Target, the CdiI immunity protein domain-containing protein from unclassified Achromobacter: MDIDPDSELEQFLGAYFHEDYDLFGDTIEEIALCYKRVTSPDRIKQVCVEMDAFVAKYGAEAEVVFARHWGSFDPKLWGHSVASFFDELKRVLNR
Starting antibody Fv, heavy chain (HC) and light chain (LC), each numbered sequentially: VH: EVQLVESGGGLVQPGGSLRLSCAASEITFGILFMRWVRQAPGKGLEWVSDILNDKFKLYADSVKGRFSISRDNSKNTMYLQMSDLRAEDTAVYYCARDHEEYDLVIGVWGQGTTVTVSS VL: DIQMTQSPASLSASVGDRVTISCQASQDIDEYLNWYQHKPGRAPKLLIFDADNLHTGVPSRFSGSGSGTHFTLTISSLQPEDIATYYCLQSYSDPFTFGGGTKVEIK

Predicted complex (target, then binder):
């Protein structure tokens, strides 16, 4: 298994950015705020660290690895690379 | 105001299994955490497990691998499947839900259901 | 895990007395501290959220203060219906952890 199923990133993306994401909102910001309101500050810090680690680890492979694990949500349809999607998520989660 | 009602408690032998239910009076499942908190006799409150949905569940180390939390939003009901029960699991089990307006605040609790694990 | 230390473990006071309950966190939890009242056989009840905000419907004799690592719950004039055990709960870090409780009785 390439992604730890207990990681904060798996829990965040798996729970909020799946085929039913519109239950949480119509924008990345609205969806991320739903996560933020129920997630402790320490877990917010951890998920941001894991996003940075993901991009650093996979580099040019990030798009392929993201699609393999969370492919029911495609950042490109929202105008984002994986890196820019994670940058937007971190911006929202940190205010 | 939402009401939470627990059920399914009882007497069980060590190693046994029991399923607790928490029925909610209103639909707000899916965007707020539902939680289990327990209180052993003569002890304080202890967090047990949280659920948002099938992909976002948390467990205390003391119950991980033995307890399984789930929810059925069509029935407004949360469940706690307890397996391999031990004497230290004896407690009143409360279900709880986060407040609709205030982040990271438990807003509503049930009255509890009692689990006794005894030979 | 963040340890929450409550004091005193129990107290006894007269009707009309001012009562103060303390809660100490093992690390800085900012204002992520809530207070609950628990009477035997009943559901716990939210009193104070985010350290110092009075929940709707809670009598104004209850107040909270503090930030960082030290927090207090104050009952300005104890009433007979305030007999209960009071718990603090931190929500800064998982797992959420409770203080050990303070049992309040009327003398």
């Amino acid at each position: 298994m390439d992604i730890d199923p207990d990681s904060e990133l798996e829990q965040f993306l798996g729970a909020y950015f799946h085929e039913d994401y519109d239950l949480f909102g119509d924008t990345i910001e609205e969806i991320a705020l739903c996560y933020k309101r129920v997630t402790s500050p320490d877990r917010i810090k951890q998920v941001c660290v894991e996003m940075d680690a993901f991009v650093a680890k996979y580099g040019a492979e990030a798009e392929v690895v993201f699609a393999r694990h969370w492919g029911s949500f495609d950042p490109k349809l929202w105008g984002h690379s994986v890196a820019s999607f994670f940058d937007e998520l971190k911006r929202v989660l940190n205010r | 105001e939402v009401q939470l009602v627990e059920s399914g408690g009882g007497l069980v032998q060590p190693g046994g299994s029991l399923r607790l239910s928490c029925a909610a009076s209103e639909i707000t499942f899916g965007i707020l955490f539902m939680r289990w908190v327990r209180q052993a006799p003569g002890k304080g409150l202890e967090w047990v497990s949280d659920i948002l949905n099938d992909k976002f569940k948390l467990y205390a180390d003391s119950v991980k691998g033995r307890f399984s939390i789930s929810r059925d939003n069509s029935k407004n009901t949360m469940y706690l499947q307890m397996s391999d029960l031990r004497a230290e699991d004896t407690a009143v089990y409360y279900c709880a839900r986060d407040h609709e307006e205030y982040d990271l605040v438990i807003g509503v609790w049930g009255q509890g259901t009692t689990v006794t694990v005894s030979s | 895990d963040i340890q929450m230390t409550q004091s005193p473990a129990s107290l006894s006071a007269s009707v009309g007395d001012r009562v103060t309950i303390s809660c100490q966190a093992s690390q800085d939890i900012d204002e992520y501290l809530n207070w609950y009242q628990h009477k035997p056989g009943r559901a716990p009840k939210l009193l104070i959220f985010d350290a110092d905000n009075l929940h709707t419907g809670v009598p104004s004799r209850f107040s909270g203060s503090g930030s960082g690592t030290h927090f207090t719950l104050t009952i300005s004039s104890l009433q007979p219906e305030d007999i209960a055990t009071y718990y603090c709960l931190q929500s800064y870090s998982d797992p959420f952890t409770f203080g050990g409780g303070t049992k309040v009785e009327i003398k």

The structures and the effects on binding described here are all computed from models, and no experiment has yet tested them.

Problem: The first candidate carries one mutation, HC K55R, in CDR-H2. Both side chains are long and positively charged. Does the swap matter?

Solution: HC K55R is predicted to be beneficial, and it becomes part of the best design so far. Lys55 only rests against the target's Gly14 and Ala15. Arg55 touches Ala15 and His18, its side chain hydrogen-bonds to the backbone of Gly14, and its own backbone hydrogen-bonds to Gln11. Arginine's larger polar head probably offers more ways to bond here.

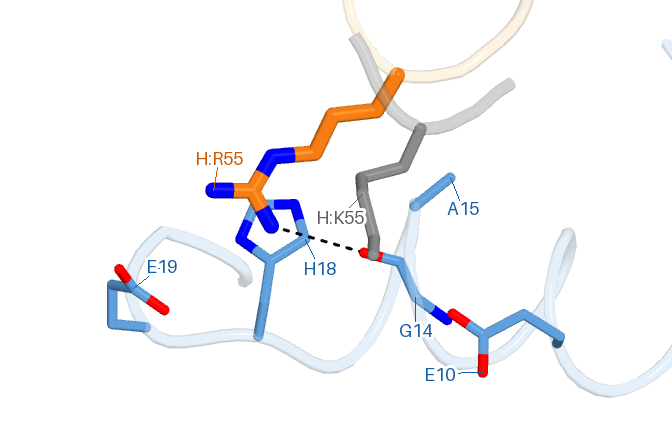
Close-up of HC K55R, with the old side chain in gray, the new one in orange and target residues Glu10, Gly14, Ala15, His18 and Glu19 in blue. In every panel, a dashed line is a polar contact in that particular model; the text follows the consensus of the predictions, so the two can differ.

Problem: The next candidate pairs HC L52F in CDR-H2 with LC D94L in CDR-L3. How does it compare?

Solution: Together, L52F and D94L are predicted to destabilize the complex severely, so neither is kept. In the best design so far, HC Leu52 lies against the target's Tyr16 and Val38, while LC Asp94 hydrogen-bonds to Ser40 and touches Arg43. The model cannot place either replacement reliably. Leucine has no charge to offer Arg43, which may contribute, but the pair is not separated here.

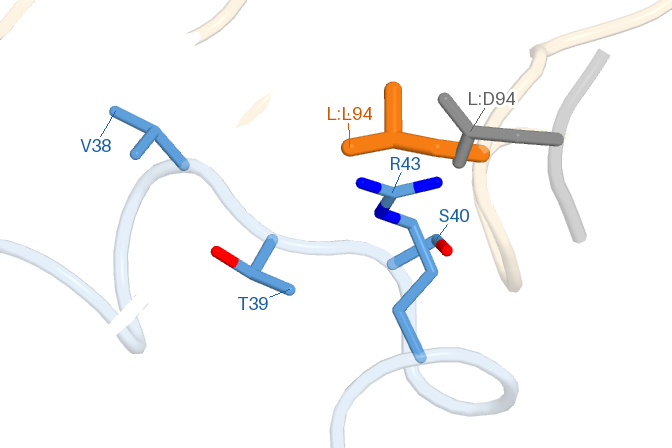
Close-up of LC D94L, laid onto the earlier design's pose, with target residues Val38, Thr39, Ser40 and Arg43.

Problem: HC D103E, in CDR-H3, lengthens an acidic side chain and keeps its charge. What happens to the score?

Solution: Computed binding goes down with D103E, and Asp103 stays. Asp103 touches the target's Arg37 and forms a salt bridge with it; the model gives Glu103 no dependable position. Since the charge is unchanged, the extra length may be what disturbs the fit, though the contacts cannot confirm it.

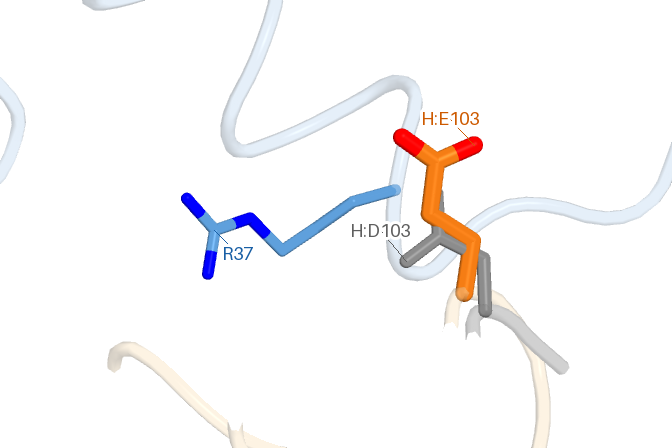
Close-up of HC D103E beside target residue Arg37.

Problem: HC H99S, also in CDR-H3, replaces an aromatic ring with a small polar group. Does the candidate gain or lose?

Solution: H99S is predicted to be neutral, and the best design so far is unchanged. His99 has no steady contact with the target, and Ser99 only grazes Arg37. With so little at stake in either form, a flat result is unsurprising. Small contact gains by HC Arg55 and Phe56 do not move the score.

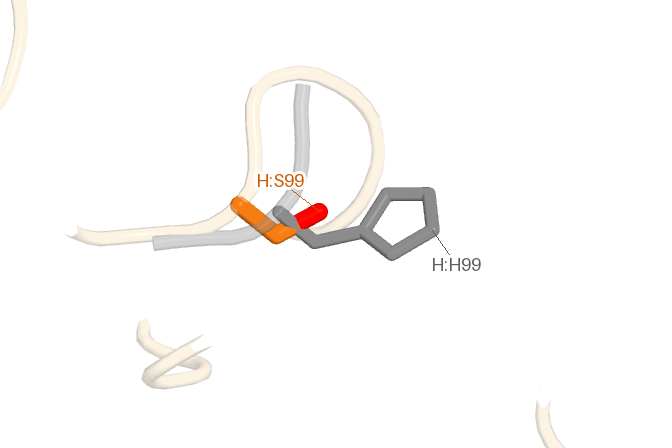
Close-up of HC H99S, with no target residue close enough to be drawn.

Problem: One candidate combines HC E100W in CDR-H3 with LC Y32F in CDR-L1. Is it superior or inferior?

Solution: By the score it is neither: E100W and Y32F together are predicted to be neutral, and they are not carried forward. Residue 100 hydrogen-bonds to the target's Arg37 through its backbone, and Trp100 keeps that bond. LC Phe32 still covers Pro41 as Tyr32 did, which suggests that the aromatic ring matters more there than the hydroxyl.

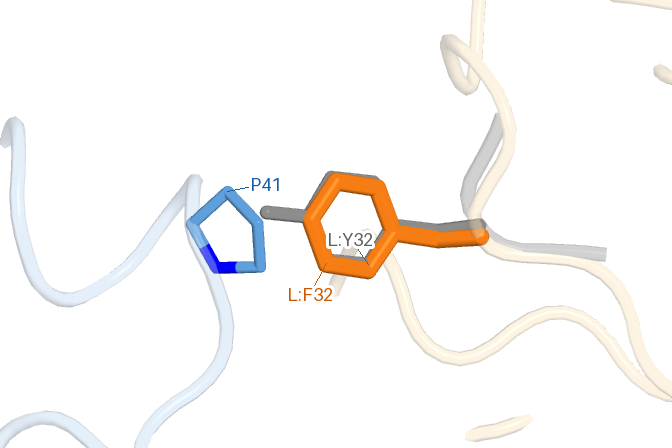
Close-up of LC Y32F beside target residue Pro41.

Problem: Another candidate changes LC Y32M in CDR-L1 and LC D94Y in CDR-L3. What does the pair do?

Solution: Y32M with D94Y is predicted to bind far more weakly, and both mutations are dropped. Tyr32 had covered the target's Pro41, and Asp94 had bonded to Ser40 and touched Arg43. Neither new side chain is placed with confidence. Losing a negative charge near Arg43 is a plausible factor, but methionine's share of the damage is unknown.

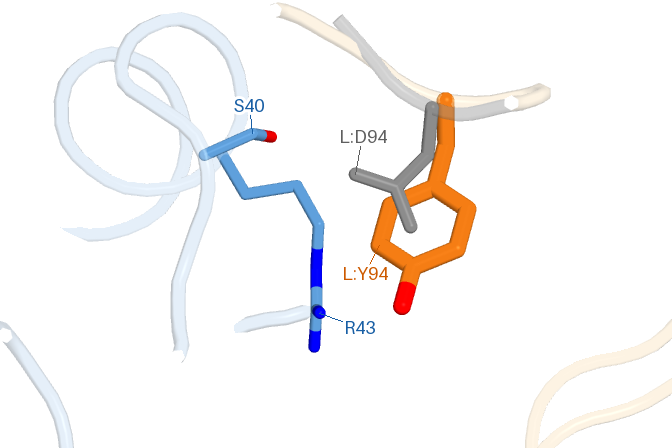
Close-up of LC D94Y with target residues Ser40 and Arg43.

Problem: Four mutations now arrive at once: HC L32Y in CDR-H1, HC Y102L and D103E in CDR-H3, and LC S91T in CDR-L3. D103E has been seen alone. How does it fare in this company?

Solution: The set is predicted to stabilize the complex, and all four mutations join the best design so far. Glu103 now forms its salt bridge with the target's Lys36 instead of Arg37, while touching both. Residues 32, 102 and 91 have slight contacts at most. Elsewhere, HC Ile31 reaches Leu23, Leu52 reaches Phe24, and the Asn53 side chain hydrogen-bonds to the backbone of Ala15, while Arg55 loses its backbone bond to Gln11. Altered neighbors may let the longer acid fit, but no single mutation can be credited.

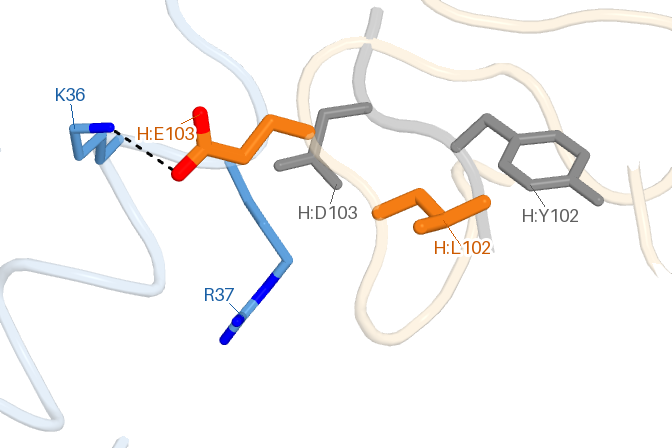
Close-up of HC D103E and HC Y102L with target residues Lys36 and Arg37.

Problem: HC I31P in CDR-H1 is joined by LC F96W in CDR-L3. What is the combined effect?

Solution: I31P plus F96W is inferior by the score, and neither is kept. Pro31 trades Ile31's contact with the target's Leu23 for one with Phe24. Trp96 only brushes Val38 and Ser40, where Phe96 sat firmly against Ser40. HC Glu100, Glu103 and Leu104 each lose a contact as well. This candidate alone cannot say which mutation is responsible.

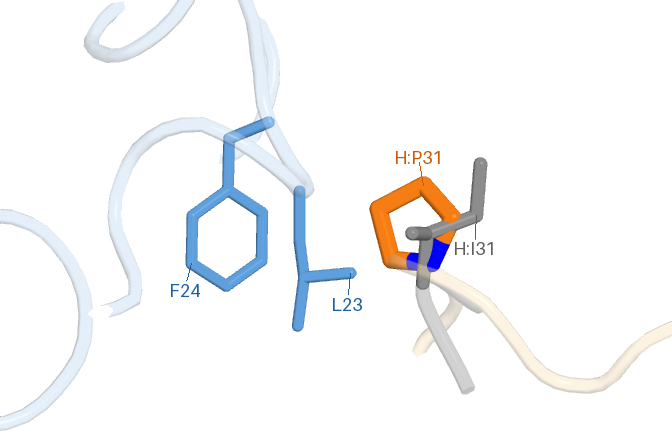
Close-up of HC I31P with target residues Leu23 and Phe24.

Problem: LC F96W is now tested alone. Is it harmless without I31P?

Solution: No: F96W by itself is predicted to be deleterious, so Phe96 remains. Trp96 again makes only loose contact with the target's Val38 and Ser40. HC Glu100 loses its backbone hydrogen bond to Arg37, and LC Tyr92 loses its contact with Asp42. Tryptophan's greater bulk is the likely problem at this position.

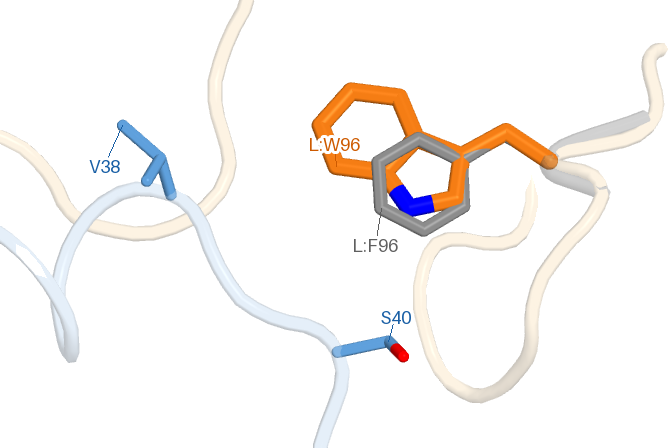
Close-up of LC F96W with target residues Val38 and Ser40.

Problem: A broad candidate combines HC I31N in CDR-H1, HC R55Q in CDR-H2, HC L104Y in CDR-H3 and LC D94W in CDR-L3. Can the interface absorb all four?

Solution: Computed binding falls steeply with this set, and none of it is retained. The starting contacts are substantial: Ile31 on the target's Leu23, Arg55 on Gly14 and Ala15, Leu104 on Val38, Thr39 and Ser40, and Asp94 in a salt bridge with Arg43. None of the replacements has a trustworthy position. Two charged side chains are lost, which may hurt, but the blame cannot be divided.

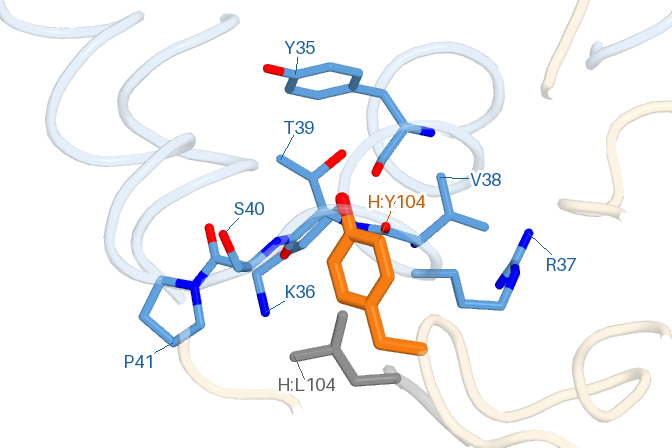
Close-up of HC L104Y, laid onto the earlier design's pose, with target residues Tyr35 to Pro41.

Problem: HC F56D, in CDR-H2, puts a small acid in place of an aromatic ring. What follows?

Solution: F56D is predicted to destabilize the complex, and Phe56 stays. Phe56 covers the target's Gln11, Ala15, Tyr16 and Tyr35; Asp56 has no steady contact at all. The modeled pose shifts, and HC Ile31 and Leu52 lose contacts with Leu23, Tyr16 and Phe24. A short, charged side chain probably cannot replace that broad nonpolar surface.

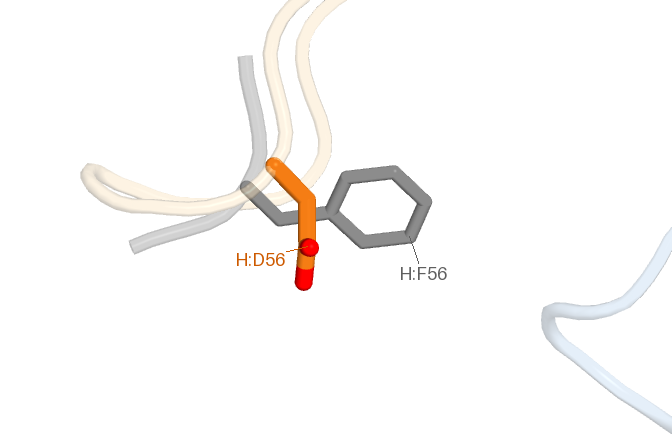
Close-up of HC F56D, with the old binder laid onto the new pose and no target residue close enough to be drawn.

Problem: HC L104F in CDR-H3 comes together with LC D94L in CDR-L3. How does this candidate rank?

Solution: L104F with D94L is predicted to bind far more weakly, and both are rejected. Leu104 had contacts with the target's Val38, Thr39 and Ser40 and a backbone-to-backbone bond with Arg37; Phe104 keeps only contacts with Arg37 and Val38. Leu94 gives up Ser40 and the salt bridge with Arg43 for Val38. The pose moves too. Loss of the charge pair fits the result, without proving which mutation dominates.

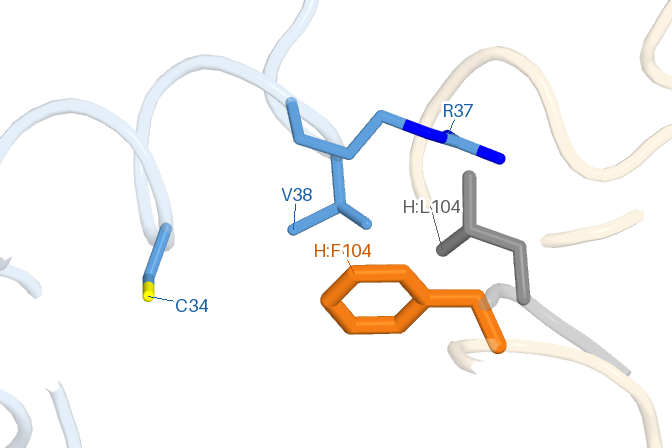
Close-up of HC L104F, with the old binder laid onto the new pose, and target residues Cys34, Arg37 and Val38.

Problem: HC F33L in CDR-H1 is paired with HC H99S in CDR-H3, a mutation already seen alone in an earlier background. Does the pairing change anything?

Solution: F33L and H99S together are predicted to bind more tightly, and both enter the best design so far. Leu33 keeps Phe33's contact with the target's Val38, and the backbone of Ser99 gains a hydrogen bond to Arg37. In exchange, Glu100 loses its own backbone bond to Arg37, and Phe56 leaves Tyr16. These contacts roughly balance, so they do not explain the gain.

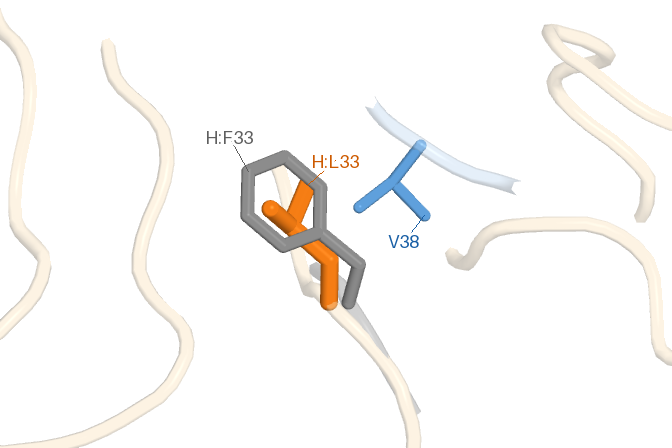
Close-up of HC F33L beside target residue Val38.

Problem: HC L33F restores the earlier residue in CDR-H1, while HC E103Q removes a charge in CDR-H3. Which way does the score move?

Solution: Down: L33F plus E103Q is predicted to be deleterious, and neither is adopted. Phe33 still touches the target's Val38. Gln103 touches Lys36 and Arg37 but cannot keep Glu103's salt bridge with Lys36. That lost charge pair is a reasonable suspect, though L33F may also contribute.

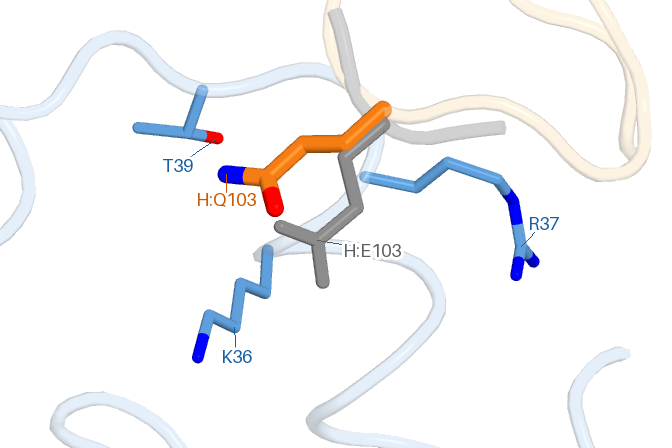
Close-up of HC E103Q with target residues Lys36, Arg37 and Thr39.

Problem: HC E101D shortens an acid in CDR-H3. Does the candidate notice?

Solution: Hardly: E101D is predicted to be neutral, so Glu101 is kept. Both acids make only marginal contact with the target's Arg37, and the charge is the same. A new hydrogen bond from the HC Arg55 side chain to the backbone of Gly14 brings no visible benefit.

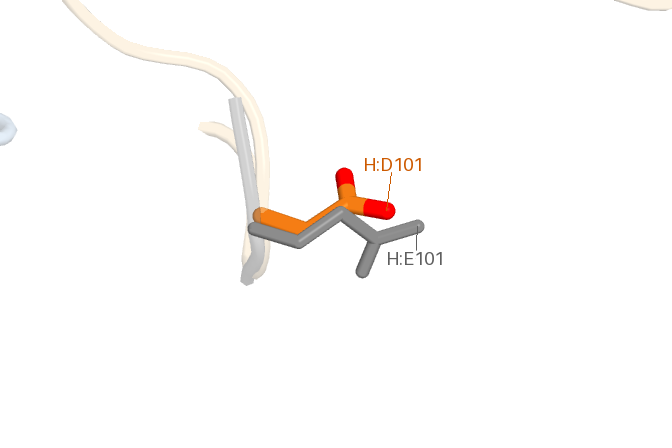
Close-up of HC E101D, with no target residue close enough to be drawn.

The best design overall carries HC K55R, L32Y, F33L, H99S, Y102L and D103E with LC S91T, and is predicted to be far better than the start: VH: EVQLVESGGGLVQPGGSLRLSCAASEITFGIYLMRWVRQAPGKGLEWVSDILNDRFKLYADSVKGRFSISRDNSKNTMYLQMSDLRAEDTAVYYCARDSEELELVIGVWGQGTTVTVSS VL: DIQMTQSPASLSASVGDRVTISCQASQDIDEYLNWYQHKPGRAPKLLIFDADNLHTGVPSRFSGSGSGTHFTLTISSLQPEDIATYYCLQTYSDPFTFGGGTKVEIK

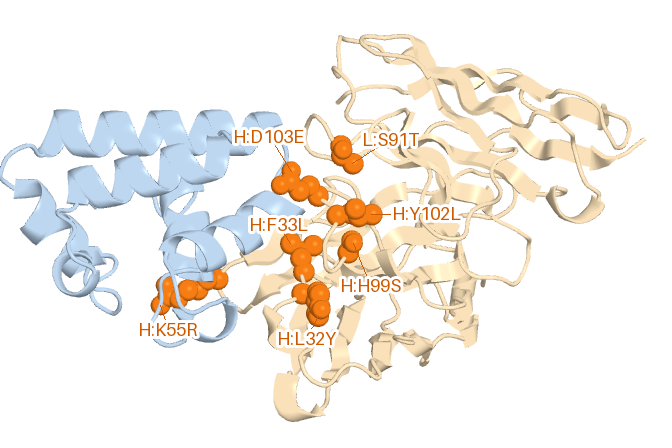
The whole final complex, with the target in pale blue, the binder in pale orange and the side chains that differ from the start as orange spheres.

What does this target want from a binder? The predictions favor acids facing its basic patch: LC Asp94 toward Arg43, and HC Glu103 toward Lys36. Every replacement of Asp94 ranks far worse, though always alongside another mutation, and Glu103 helps only in its later, altered setting. HC position 55 favors arginine over lysine. HC Phe56 should stay large and nonpolar rather than become a small acid, and LC Phe96 should not grow into tryptophan. An aromatic ring at LC 32 suits Pro41. Leucine looks preferable at HC 104 and perhaps at HC 33, but those comparisons come from combined mutations. HC positions 99 and 101 tolerate change when tested alone. The main things to avoid are stripping charge from the acids and swapping bulk at well-packed positions.